Mutating a minibinder against a Burkholderiaceae bacteriophage protein

The binder covered one face of a helix in the target, a bacteriophage protein from Burkholderiaceae, along with the neighbouring loops and the end of a strand. This surface was largely nonpolar in the middle, with charged residues around its rim. All structures and binding effects described here were inferred by computation, and none was observed in an experiment.

Target sequence: MAPIEVTIAGYQGAICAQLQAAFPDFKLVEFDREEDDRDELEAEDLPALLLDFTEFETAEEHEDRGTGQLPIRCRLEARLVLPYRAARAKTYARTMAAAIAAWLRAKRFTADGVRTEPAHPIGAWRDDFAGQDRYVVWRIEWTQVIQIGTNIYADEVLPVPCVRFSFAPDIGIENKQKYRPV

Starting binder, 68 residues: SEDEEDDEEFEALVAEGFENGVNPPDLVRFIFDWLEAEESSSSDSSSSRRRRILRRFRALLAAVRARQ

In silico complex, binder last:
Amino acid sequence: MAPIEVTIAGYQGAICAQLQAAFPDFKLVEFDREEDDRDELEAEDLPALLLDFTEFETAEEHEDRGTGQLPIRCRLEARLVLPYRAARAKTYARTMAAAIAAWLRAKRFTADGVRTEPAHPIGAWRDDFAGQDRYVVWRIEWTQVIQIGTNIYADEVLPVPCVRFSFAPDIGIENKQKYRPV
Amino acid sequence: SEDEEDDEEFEALVAEGFENGVNPPDLVRFIFDWLEAEESSSSDSSSSRRRRILRRFRALLAAVRARQ
Repeated sequence: MAPIEVTIAGYQGAICAQLQAAFPDFKLVEFDREEDDRDELEAEDLPALLLDFTEFETAEEHEDRGTGQLPIRCRLEARLVLPYRAARAKTYARTMAAAIAAWLRAKRFTADGVRTEPAHPIGAWRDDFAGQDRYVVWRIEWTQVIQIGTNIYADEVLPVPCVRFSFAPDIGIENKQKYRPV
Repeated sequence: SEDEEDDEEFEALVAEGFENGVNPPDLVRFIFDWLEAEESSSSDSSSSRRRRILRRFRALLAAVRARQ
């Protein structure tokens, strides 16, 4: 079966989907919102989680010599945005940021499971960059080592690539329902 | 000072939820439910809704403790 490819876009998509599923009260969960669009957030968009993938570097200590994948250490930011006029928003925003950071500790966000590390929250703080008359903002930051895909089959030169799409029955999918004994 | 001071109980339950390892999604939902109940004006029993929120979270917390 074809290998699973981990991409940065897939990683970002998994983060959005899993945050939205875990915390459904957030009306808006998205990457890369423009800075001036932050000042245009409407009440119907709040509460929001605004995400940024800010940098990565190679993580040589996590090199996977069996797959040819490139290990990278990513730095992620999530901005929790609440309406300022909500009662006690300052107190609750900090508490929510702590809870989200605690949730992040167990998350891998990638499909290749075997070679990802859990997310490592590194801190959270009040973000003074927001329009503080309208919003309370807390920023949560984490790092995570992921293995991004390299096509190890690239050494097979074909004039027209032989595309093999598969959901390999011999990877983790096979354990979903077939061990429902009894 | 009174048992009916629901704000003090809410804050204590949040702290207790953290200490006992309540799942973070449940804790965040508890906080949002409380915020929403506080901002609902007096239409028809904000106090009753807040007490229901506290009761539900106490049951969740008891279940978490029972698994430890």

At the start, the binder's second helix made most of the contacts. Its P24 and P25 met target W103, while its I31, W34 and L35 gathered around target Y92. The first helix lay alongside. Each round mutated the parent sequence, meaning the best design so far, and was compared with it.

Round 1 tried L27->A/R29->L/E39->M, and computed binding went down sharply. The model could not place the variant reliably. Binder L27 and E39 had only grazed the target, whereas R29 had formed a salt bridge with target D25. Losing that charge pair was a plausible cause, though it was not tested alone.

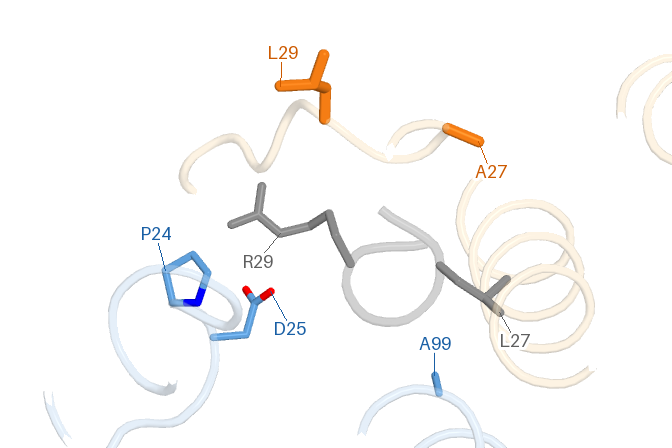
R29->L and L27->A, overlaid on the earlier pose near target P24, D25 and A99, with old side chains gray, new ones orange and target residues blue. In every panel, a dashed line is a polar contact in that particular model; the description keeps to bonds found in a majority of the models.

Round 2, F32->Y/W34->M/L35->Y, made the design more likely to bind, by the model. Binder L35 had rested on target Y92, and Y35 also reached L82 and P83, hydrogen bonding to the P83 backbone. Binder Y32 kept most of the phenylalanine's contacts, and M34 stayed against target Y92. The longer, hydroxyl-tipped ring at 35 may have helped, but the mutations were not separated. This variant became the parent sequence.

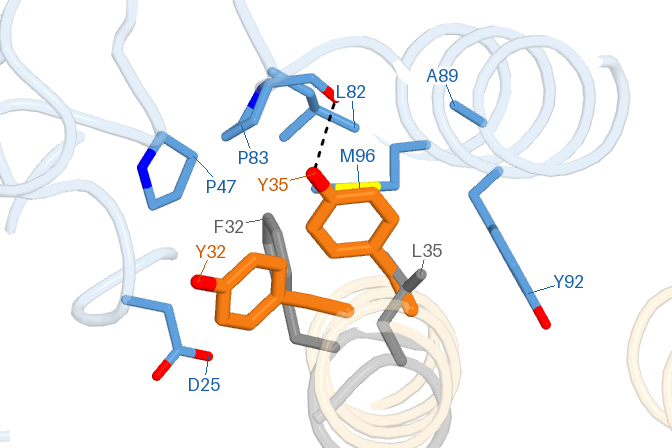
F32->Y and L35->Y among target D25, P47, L82, P83, Y92 and M96.

Round 3 introduced D7->L/E11->N in the first helix, and computed binding hardly moved. Binder L7 still lay against target R88 but lost the aspartate's salt bridge, and position 11 only brushed target T91 before and after. Neither charge seemed essential here. The parent sequence was kept.

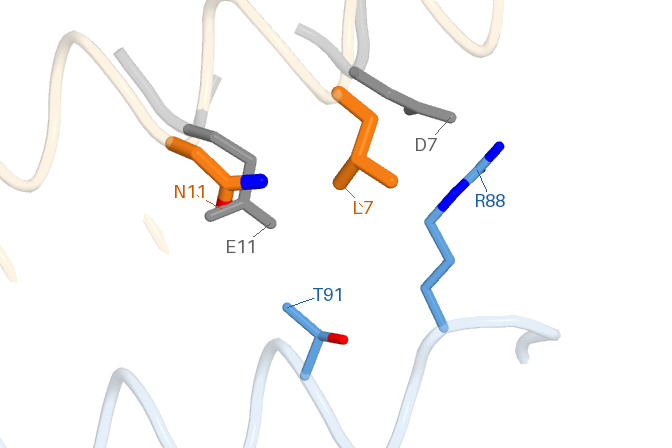
D7->L and E11->N beside target R88 and T91.

In round 4, D7->P/Y35->R lowered computed binding. Binder R35 still met target P83 and Y92 but lost L82 and the backbone hydrogen bond, while binder P7 gave up the salt bridge to target R88. A flexible, charged side chain may have suited the nonpolar site poorly, and proline may have disturbed the first helix.

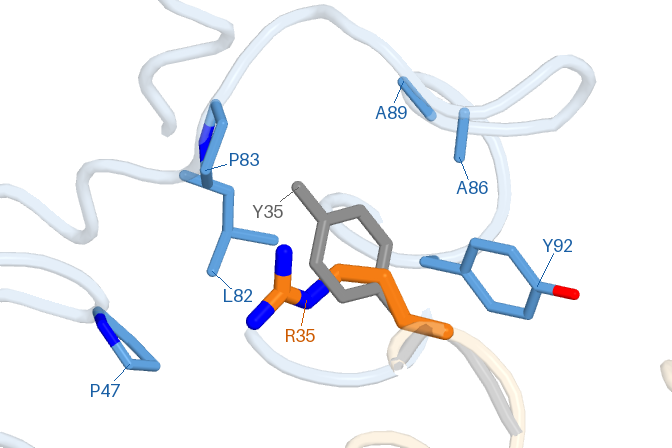
Y35->R near target L82, P83 and Y92.

With E11->R/F18->M/P25->F in round 5, the design was far less likely to bind, by the model. No dependable complex emerged. Binder P25 had fitted against target A22, F23 and W103, and binder F18 against target A98 and A99. A bulky ring at 25 might not have fitted, and R11 added positive charge near an arginine-bearing rim, but neither cause was isolated.

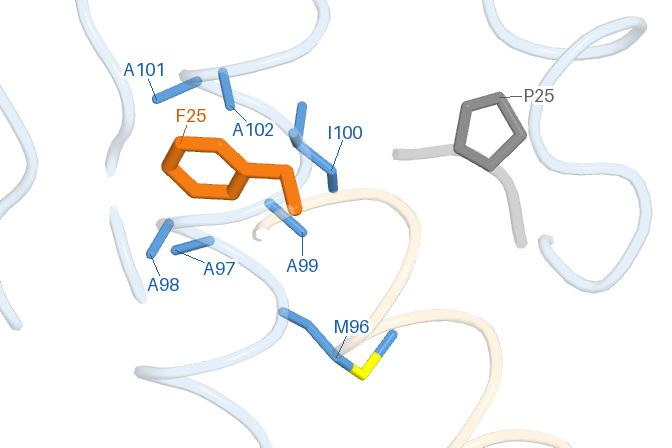
P25->F, overlaid on the earlier pose, with target M96 through A102.

Round 6 tested I31->R/E38->F, and computed binding fell steeply. The variant had no convincing bound arrangement. In the parent sequence, I31 sat among target Y92, T95 and M96, and E38 paired with target R88 and hydrogen bonded to Y92. Burying a charge at 31 was probably costly, and phenylalanine could replace neither polar interaction.

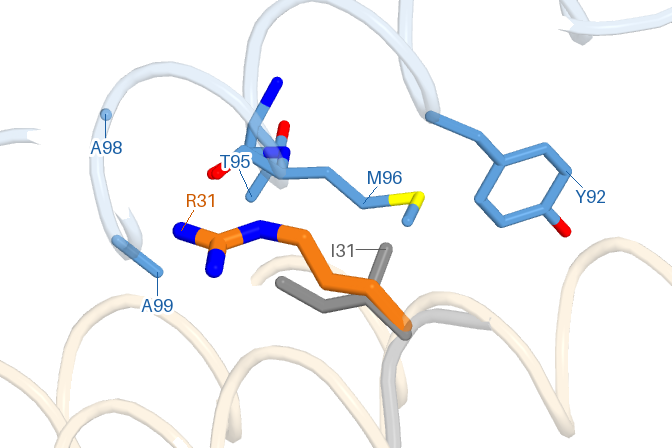
I31->R, overlaid on the earlier pose, by target Y92, T95 and M96.

Round 7, P24->I/E38->N/E39->N, left computed binding about level and was not carried forward. Binder I24 stayed on target W103 and exchanged A102 for A99. The asparagines lost the salt bridges to target R88 and R85, although binder N38 still hydrogen bonded to target Y92. Those charge pairs appeared dispensable in this combination.

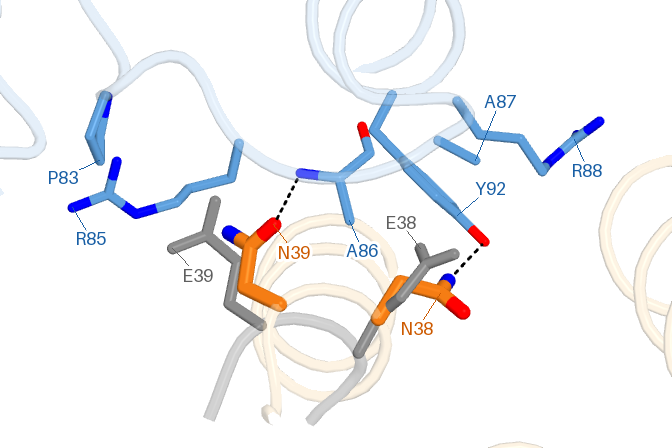
E38->N and E39->N near target R85, R88 and Y92.

After P25->E/Y35->F in round 8, the design was about as likely to bind as before, by the model. Binder F35 kept the contacts with target L82, P83 and Y92 without the backbone hydrogen bond, suggesting that the ring did much of the work. Binder E25 left target F23 but hydrogen bonded to W103, which may have compensated. The parent sequence stayed.

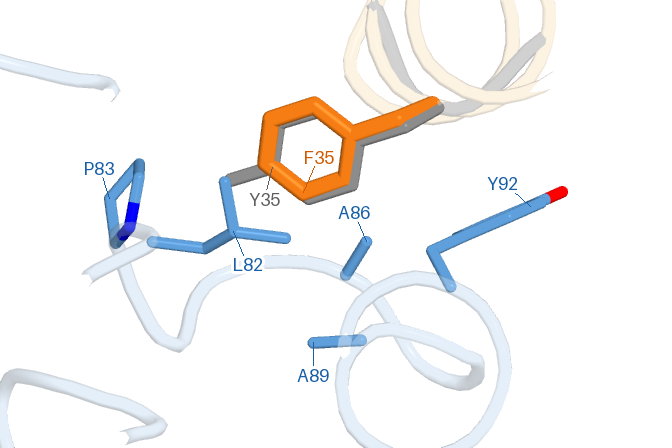
Y35->F against target L82, P83 and Y92.

Round 9 brought P24->T/Y32->N/M34->F and a large drop in computed binding. The model found no trustworthy placement. Binder Y32 had spanned target D25, P47, L82 and M96, a patch that a small, polar asparagine probably could not fill. The other mutations, facing target W103 and Y92, could also have contributed.

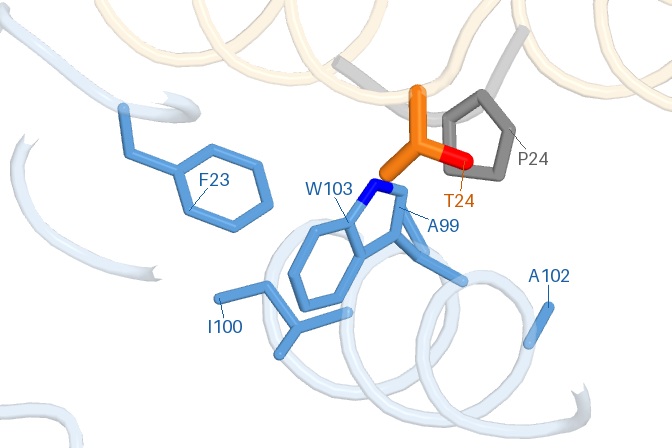
P24->T near target F23, A99, A102 and W103.

Round 10 combined V28->P/Y35->A/E38->M, which made binding much less likely, by the model. The bound position was again uncertain. Proline probably strained the second helix where V28 had touched target F23 and A99. Alanine removed the ring at 35, and methionine lacked the carboxylate that had engaged target R88 and Y92.

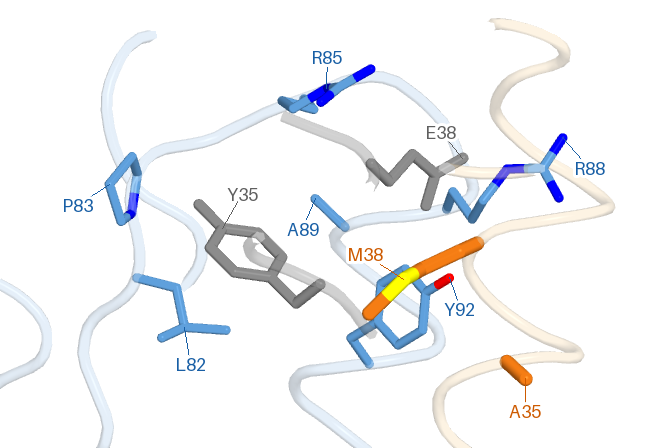
Y35->A and E38->M, overlaid on the earlier pose, with target L82, P83, R88 and Y92.

In round 11 the mutations were M34->Q/E38->D, and computed binding went up. Binder Q34 remained on target Y92, and the shorter D38 kept its hydrogen bond to that tyrosine while releasing target R88. That arginine gained salt bridges with binder D3 and D6, and binder D7 gained a hydrogen bond to target T91. Binder F18 and L27 loosened from target A99. Better anchoring of the first helix may have outweighed that loss, though neither mutation could be credited alone. This became the parent sequence.

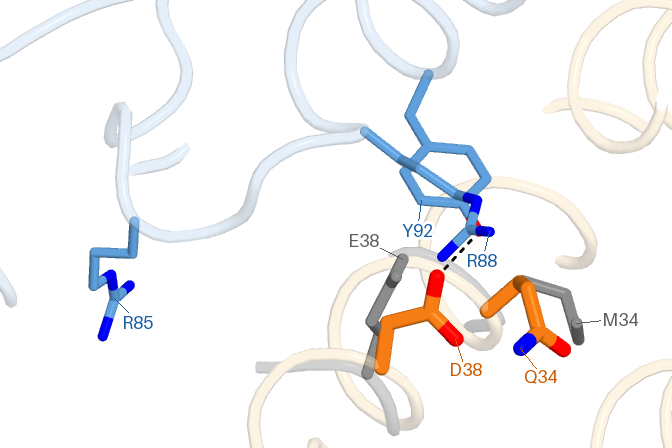
E38->D and M34->Q with target R85, R88 and Y92.

Round 12 tried I31->T/R49->Y, with no real change in computed binding. Binder T31, branched near the backbone like isoleucine, still met target Y92, T95 and M96. In the third helix, Y49 removed a positive charge close to target R88 but also lost the hydrogen bond to Y92, and binder D3 and D6 lost their salt bridges. These effects may have cancelled, and the variant was set aside.

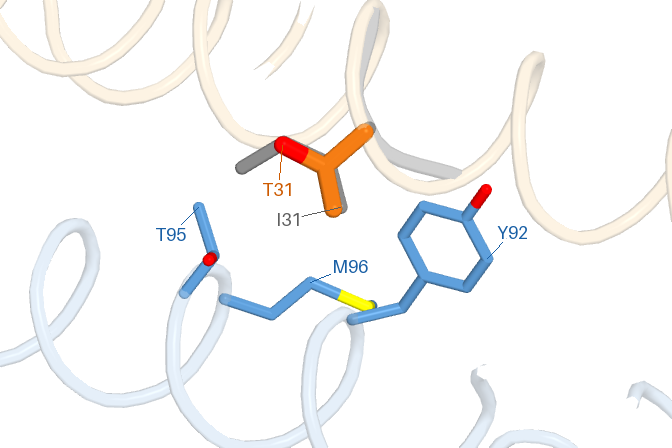
I31->T among target Y92, T95 and M96.

Round 13, E11->T/L27->F, sent computed binding far down. In this parent sequence E11 lay on target T91 and paired with R94, whereas T11 held no lasting contact. Binder D3 and D7 also lost their bridges to target R88, and binder F27, like the leucine, merely skimmed target A99. A weakened hold by the first helix could explain the contrast with round 3, when E11 had little contact to lose.

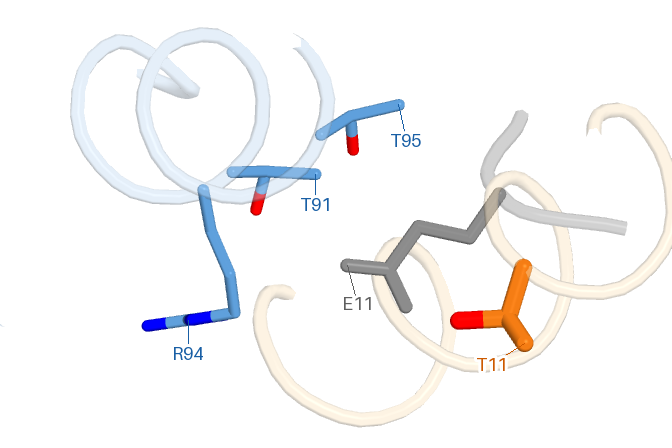
E11->T beside target T91, R94 and T95.

I31->L/E39->Q, in round 14, left the design much less likely to bind, by the model. Binder L31 kept the same target partners, and Q39 touched target R85 without a salt bridge. Binder D7 lost its bridge to target R88, and binder V28 slipped off target M96. Leucine's different branching may have shifted the fit, since T31 and a neutral N39 had been tolerated, but the contacts did not fully explain so large a fall.

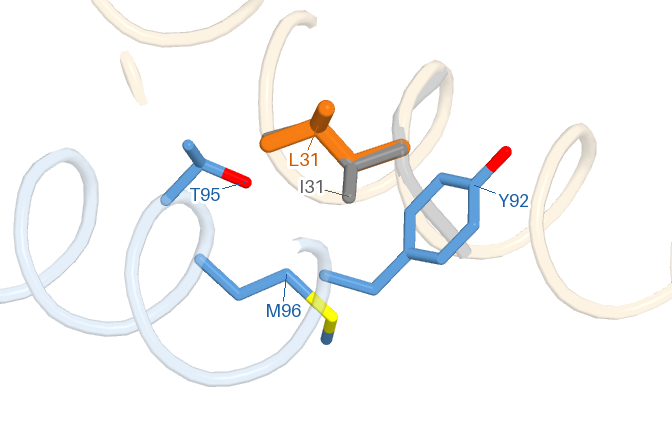
I31->L among target Y92, T95 and M96.

Round 15 introduced V14->A/P25->N/Y35->F, and computed binding dropped heavily. Binder A14 scarcely reached target T95, where valine had rested. Binder N25 lost target W103, and binder F35 lost the hydrogen bond to target P83. Because F35 had been tolerated in round 8, where position 25 still touched W103, the other two mutations seemed likelier causes, although the parent sequence differed.

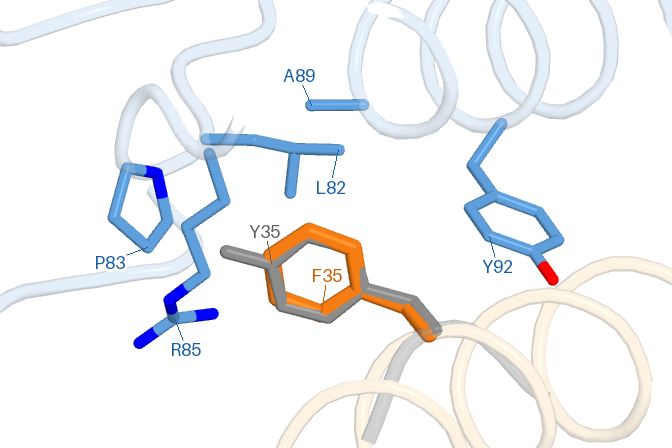
Y35->F with target L82, P83, A89 and Y92.

With D7->V/E11->K in round 16, computed binding went down. Binder V7 touched target R88 but lost the salt bridge and the hydrogen bond to T91. Binder K11 could not pair with target R94. Removing negative charge opposite these arginines probably weakened the modelled attraction.

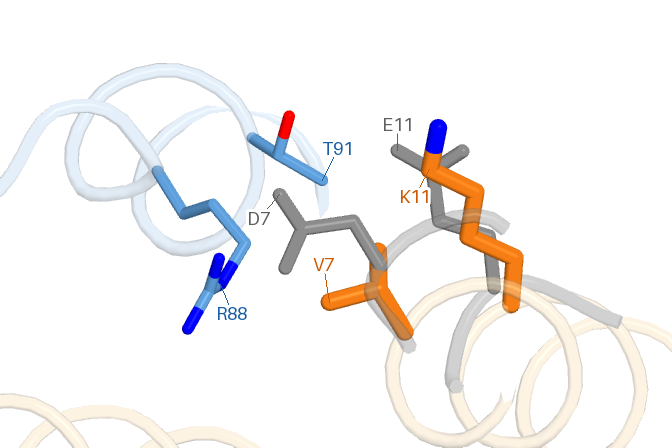
D7->V and E11->K near target R88 and T91, with the old binder overlaid on the new pose.

The best design overall came from round 11. It carried F32->Y/W34->Q/L35->Y/E38->D relative to the start and was more likely to bind than the starting design, by the model, with a confidently predicted interface.

Final binder: SEDEEDDEEFEALVAEGFENGVNPPDLVRFIYDQYEADESSSSDSSSSRRRRILRRFRALLAAVRARQ

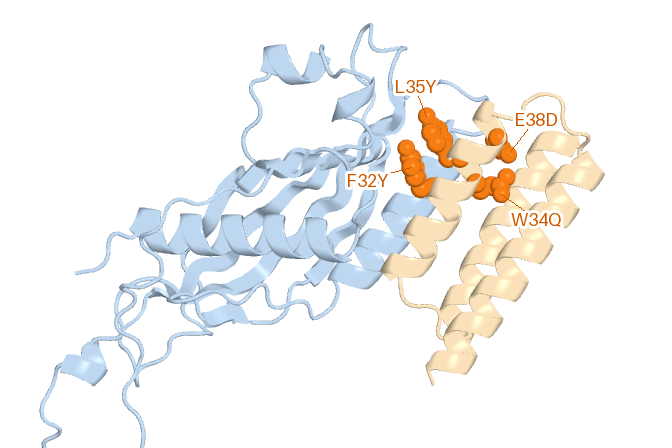
The whole final complex, with the target pale blue, the binder pale orange and side chains that differ from the start as orange spheres.

For this target, the predictions favored a closely fitted second helix: aromatic rings at binder 32 and 35 beside target L82, isoleucine or threonine at 31 against target Y92, T95 and M96, and side chains at 24 and 25 that kept hold of target W103. Around target Y92, they favored binder glutamine at 34 together with a short hydrogen-bonding residue at 38. At the rim, the preferred design set acidic binder residues 3, 6, 7 and 11 opposite target R88 and R94, and retained binder V14 on target T95 and binder R29 on target D25. Although every mutation was tested in company, the predictions argued against arginine or leucine at 31, small replacements for the two rings, a bulky ring at 25, positive charge at 11, and new prolines within the helices.